User: My target is competence protein ComG from Bacillus. Where does this 74-residue minibinder sit on it?

Target: MVKKHRKRVYLFIGQVQLEFREVSFVEKIVPENKDNLLRFRLRTGDEVTYEKLNNHLIRKVNMRGREVILQNVEMVSYEVTPHLLFINVKDMSGKIYEGVAVRYSEMEINT

Starting binder: MTPVEIAIAELAKVVKDPGLREQAAKALRRIFSSADNTPYEGLSPAEKAEFDRRVQKQAEILAGIVAESFRQAQ

Folding the sequences together gives this model.
Amino acid sequence: MVKKHRKRVYLFIGQVQLEFREVSFVEKIVPENKDNLLRFRLRTGDEVTYEKLNNHLIRKVNMRGREVILQNVEMVSYEVTPHLLFINVKDMSGKIYEGVAVRYSEMEINT
Amino acid sequence: MTPVEIAIAELAKVVKDPGLREQAAKALRRIFSSADNTPYEGLSPAEKAEFDRRVQKQAEILAGIVAESFRQAQ
């Protein structure tokens, strides 16, 4: 394992943070089958999906493409509240990473 | 309750340390204050990019606070 793995985890979290600022809505994502899936629609109409397959985290846009955004993932979990997305990644070495995204775009309209 | 006060309450379910909660609330207030003072949909593409960059910086600070809170709980 090279030190680049930690960097890639932070790049994944940063990618979600950037995309989440443009989200018009988020679909509920913590399925009971424990395959954590994050899906959301951007204001462009595009749907972005992050799906864990084996120990790889795959990013798709409109159900197309298969960008391996992160390798060596033991677990990924998401907690969604009206304004926040909490991201938890556990890599194969057991190290935990945390991320937070904010859904401010739905809150700015009424001022 | 205001939207930011609701978001702070949502965060408090994850961040238990009072000092970290206060820091996180500050970051959330900065994010929501920026949104409240800016009619985002009326901004040019360049202005939107600048707004998003500013907000993303605060979100990264918030993520660091959550990570620290998690380490303290261990």

Model: Its three helices are modelled against the target's strands, adjoining loops and a nearby helix. All structures and outcomes here are computed predictions, not measurements.

User: I need a binder at least as good as the start. Does A7H clear that bar?

Model: No, it is predicted to fall far short. A7, in the binder's first helix, rests against target H83. With histidine there is no reliable bound pose, perhaps because the ring fits poorly.

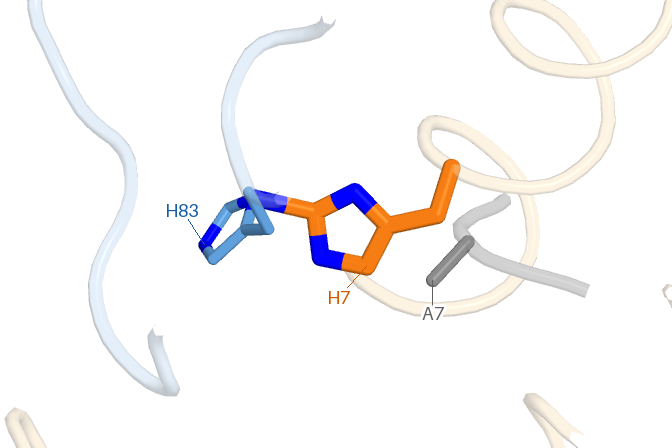
A7H beside target H83, with the old side chain gray, the new one orange and the target blue. In every panel, a dashed line is a polar contact in that particular model; the discussion ignores those that don't recur across predictions.

User: Is E10R with F32Y a gain in affinity?

Model: No, predicted affinity drops sharply. Binder E10 hydrogen-bonds to target T81 and H83, while F32, in the second helix, touches target H83 and V102. The variant cannot be placed confidently; either the charge reversal or the added hydroxyl could be responsible.

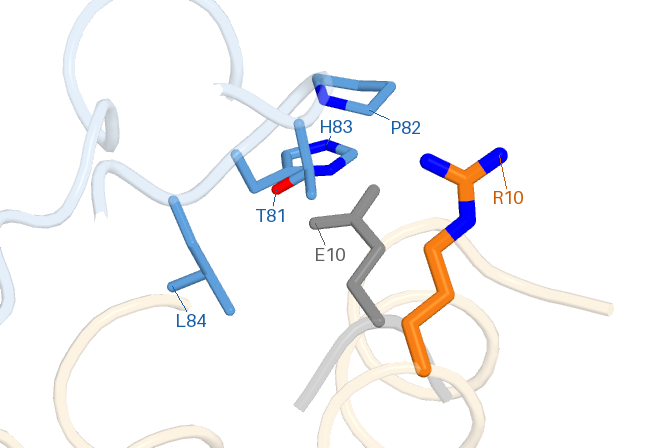
E10R, overlaid on the earlier pose, with target T81, P82, H83 and L84.

User: Would L11K be preferred over the start?

Model: No, the start is expected to bind far better. Binder L11 lies against target strand residues L84 and F86. Lysine leaves the pose uncertain, probably because this hydrophobic patch suits a charge poorly.

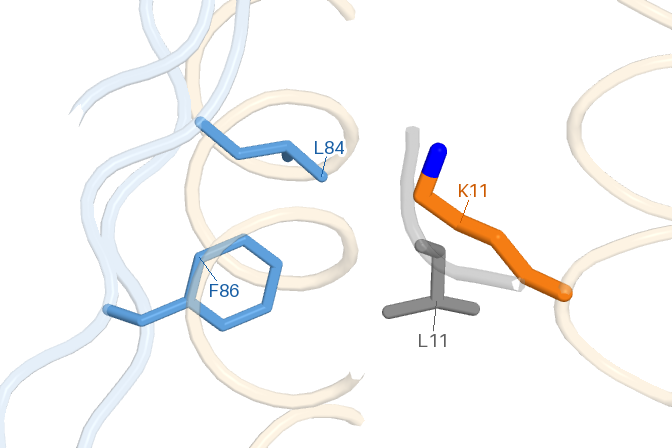
L11K, overlaid on the earlier pose, with target L84 and F86.

User: Could you say whether P3V is favourable?

Model: It is predicted to be unfavourable. Binder P3 only grazes target H83, so contacts hardly explain why valine yields no dependable pose. Proline may help start the first helix.

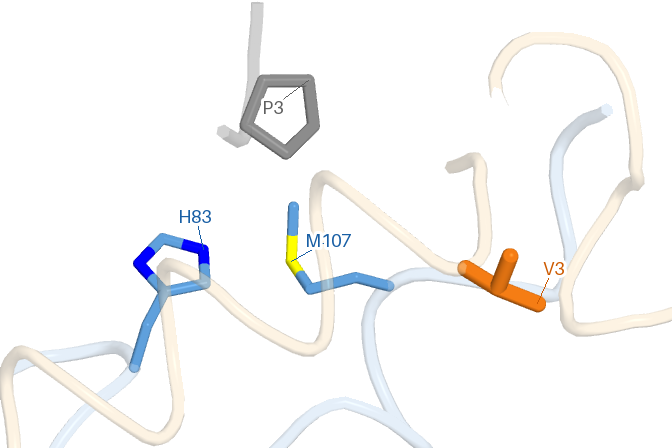
P3V, overlaid on the earlier pose, with target H83 and M107.

User: Assess whether F70R damages binding.

Model: It doesn't; predicted binding improves greatly. F70, in the binder's third helix, leans on target E98. Arginine keeps that contact and adds a salt bridge, which likely suits the acid better than an uncharged ring does. Binder A63 also gains contact with E98. This becomes the best design so far.

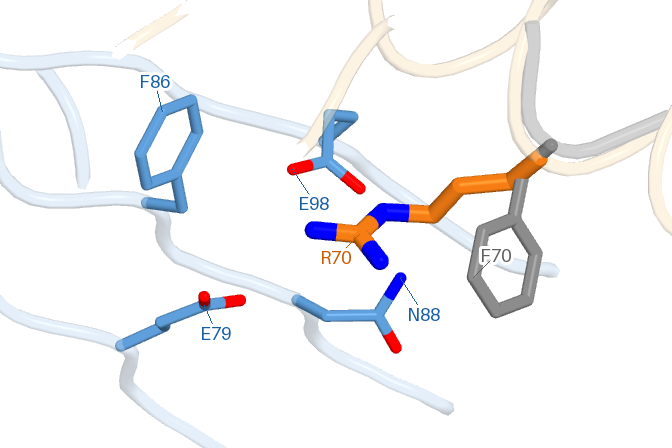
F70R with target E79, F86, N88 and E98, the old binder overlaid on the new pose.

User: Does adding A7Q and V55D at least match that design?

Model: No, the prediction falls far short, with no reliable pose. Binder A7 touches target H83, while V55, in the third helix, only brushes target R21. Glutamine may fit poorly, or aspartate may destabilize the helix; this step cannot separate them.

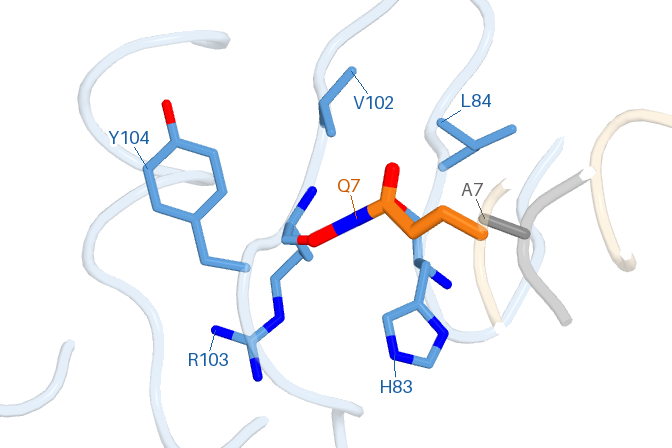
A7Q with target H83, L84, V102, R103 and Y104.

User: Does E10S with A63Y raise affinity?

Model: No, it greatly reduces predicted affinity, and the pose becomes uncertain. Serine may be too short for binder E10's hydrogen bonds to target T81 and H83. Tyrosine may crowd the spot where binder A63 meets target E98 and G99.

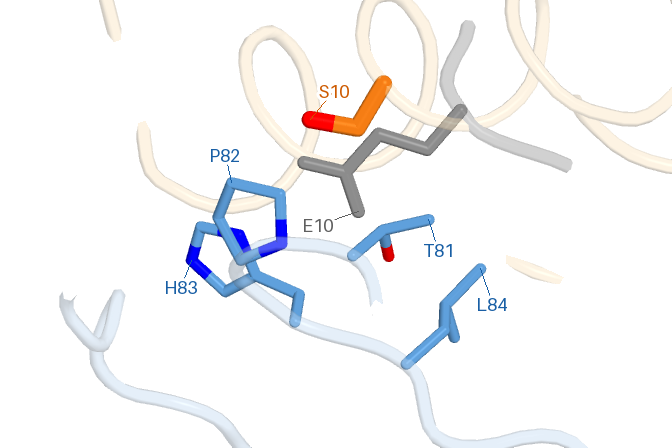
E10S with target T81, P82, H83 and L84.

User: Would the binder with L11F and R21Q be preferred?

Model: Yes, it is predicted to bind better. Like leucine, F11 contacts target L84 and F86, and its ring may cover them more fully. Binder position 21, in the second helix, has no consistent contact before or after, though an indirect contribution is possible. Binder T38, Y40 and L43 now reach target Y104, while F32 leaves target H83 and A67 leaves target E98. Both substitutions carry forward.

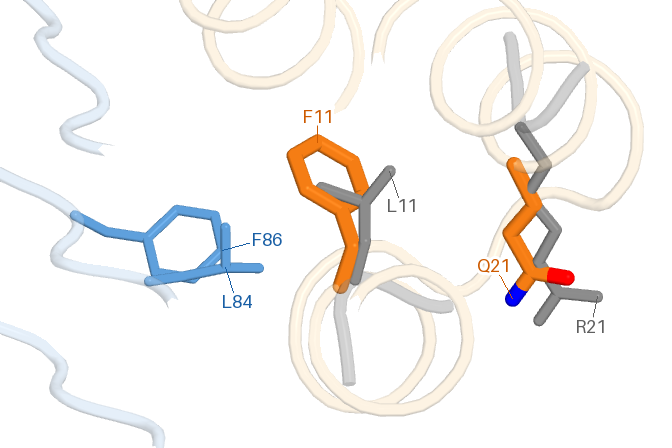
The L11F, R21Q variant with target L84 and F86.

User: Is E10D a favourable change?

Model: It is neutral in the prediction. The shorter aspartate touches target T81 but loses the hydrogen bonds to T81 and H83, and binder A7 shifts from target H83 to L84. Those bonds therefore seem dispensable here, at least when an acid remains. E10 stays.

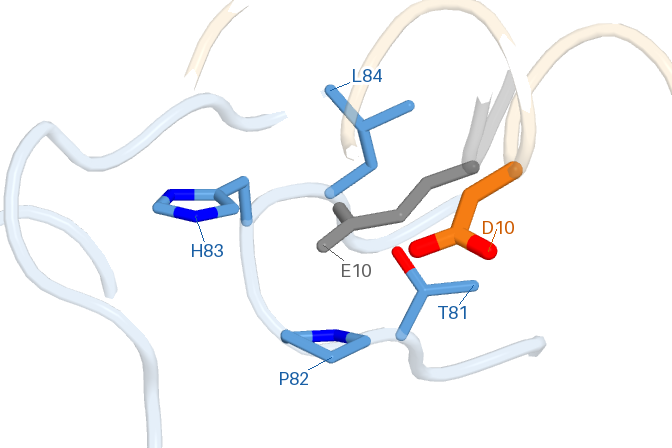
E10D with target T81, P82, H83 and L84.

User: Assess whether F11L with I31L damages binding.

Model: It does; modelled binding suffers. Leucine at binder position 11 keeps target L84 but loses F86, while position 31, in the second helix, touches target V102 either way. Binder T38 and L43 also lose target Y104. This fits a preference for a ring at 11 without isolating it. Neither substitution is kept.

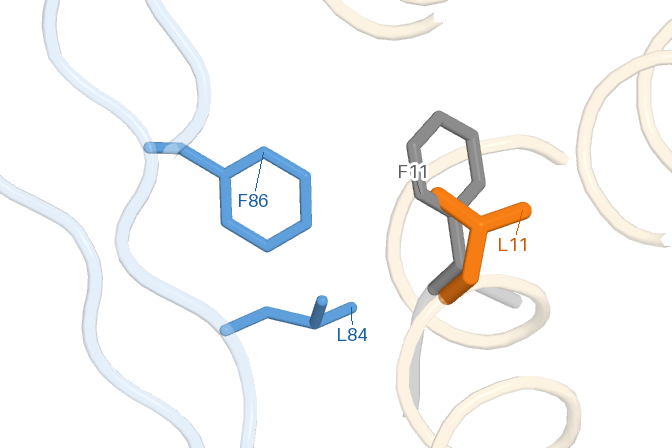
F11L with target L84 and F86.

User: Is S34L with A59E at least as good as the best design so far?

Model: Yes, it is predicted to surpass it. A59, in the binder's third helix, scarcely reaches target Q17 and V100. Glutamate lies against target Q17, V100, A101 and V102, forms a salt bridge with target R21 and hydrogen-bonds to the V102 backbone. Linking the target's helix and strand plausibly helps, though binder position 34, with no stable contact either way, may contribute. Binder L28, I31 and F32 gain contacts, while T38, Y40 and L43 release target Y104. Both substitutions are kept.

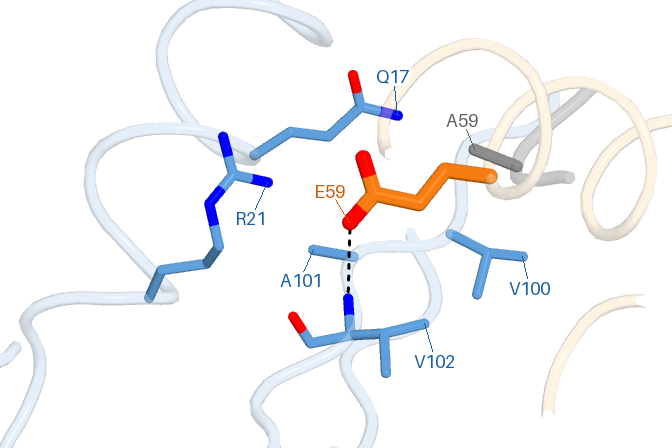
A59E with target Q17, R21, V100, A101 and V102.

User: Is A63H a gain-of-affinity substitution?

Model: No, it reduces computed affinity. Histidine keeps alanine's contacts with target E98 and G99 and adds V100, but binder E59 loses V100. A small side chain probably lets this helix sit closer to the strand.

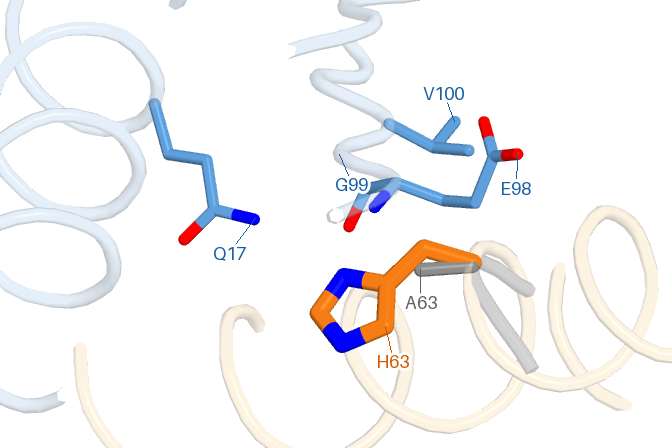
A63H with target Q17, E98, G99 and V100.

User: Would A7I with F11W be preferred over the best design so far?

Model: No; neither design is expected to bind better. Both positions keep their partners, with I7 adding target L84 and W11 adding target V100. However, binder I6 and F32 lose target H83, and F32 also loses V102, so gains and losses may cancel. A7 and F11 stay.

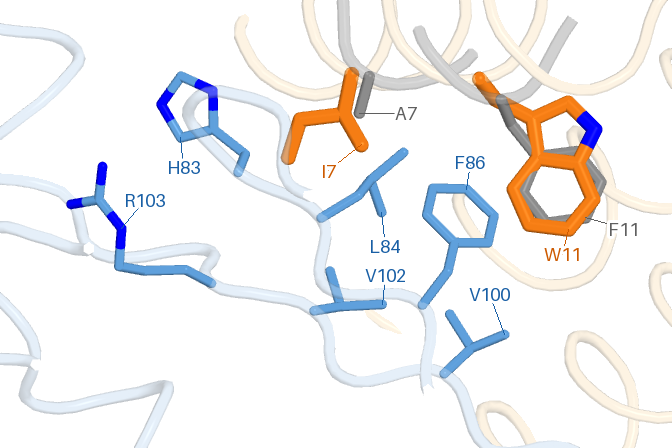
F11W and A7I with target H83, L84, F86, V100, V102 and R103.

User: Could you say whether I6L with E60N helps?

Model: The pair is predicted to be neutral. Leucine touches target H83 as isoleucine does. In the third helix, N60 hydrogen-bonds to target Q17, where E60 has no regular partner. Perhaps offsetting that, binder F51 loses target Y104 and E59 loses target V100. The pair is not kept.

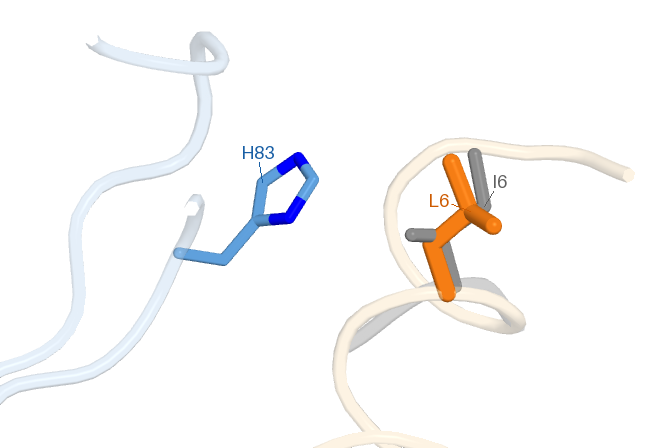
I6L beside target H83.

User: Assess whether R29Y with P39D damages binding.

Model: It doesn't; predicted binding is stable. Binder positions 29, in the second helix, and 39, in a loop, make no lasting target contact in either form, which likely explains the tolerance. The best design so far stands.

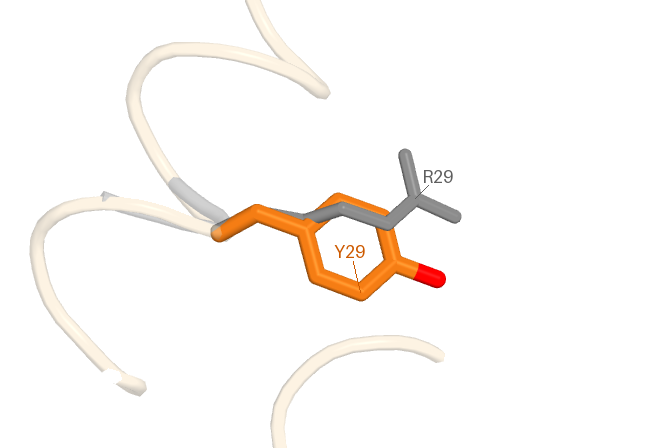
R29Y, with no target residue close enough to draw.

User: Does D52Q with L62K clear the bar?

Model: No, it is predicted to fall far short, with no trustworthy pose. In the third helix, binder D52 touches target L18 and forms a salt bridge with target R21, while L62 rests on target V100. Glutamine removes the bridging charge and lysine puts a charge at a hydrophobic contact; either could be costly.

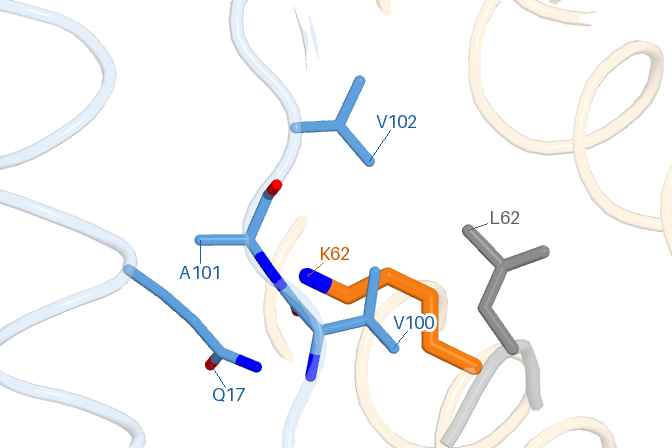
L62K, overlaid on the earlier pose, with target Q17, V100, A101 and V102.

User: Which design is best overall?

Model: The one carrying L11F, R21Q, S34L, A59E and F70R. It has a confidently modelled interface and is predicted to bind far better than the start.

Final binder: MTPVEIAIAEFAKVVKDPGLQEQAAKALRRIFSLADNTPYEGLSPAEKAEFDRRVQKQEEILAGIVAESRRQAQ

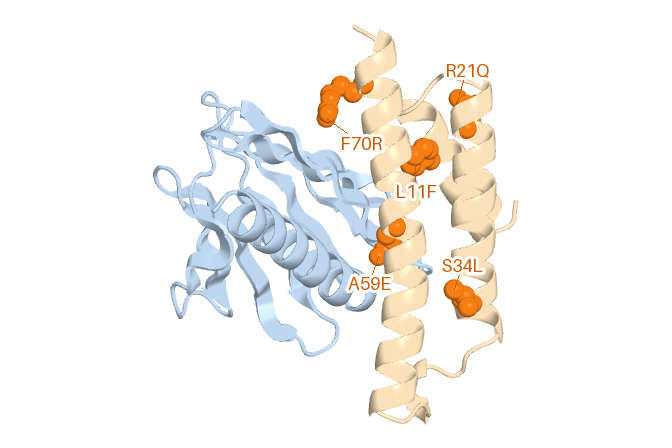
The final complex, with the target pale blue, the binder pale orange and side chains that differ from the start as orange spheres.

User: What does this target want from a binder?

Model: The predictions favour a hydrophobic centre with complementary charges around it. In the centre, binder position 11, apparently best aromatic, covers target L84 and F86. Binder L62 meets target V100, and binder L28, I31 and F32 gather around target V102. Among the charges, arginine at binder position 70, facing target E98, has the clearest support. Acids at 52 and 59 pair with target R21, though their evidence comes from double substitutions. Either acid serves at position 10, beside target T81.

The predictions disfavour lysine at binder position 11, histidine at 7 or 63, and valine in place of P3. Paired changes also suggest caution about removing the acid at 10 or 52, or putting a charge at 55 or 62. Extra contacts from a larger side chain are not enough on their own, especially when other binder residues lose theirs.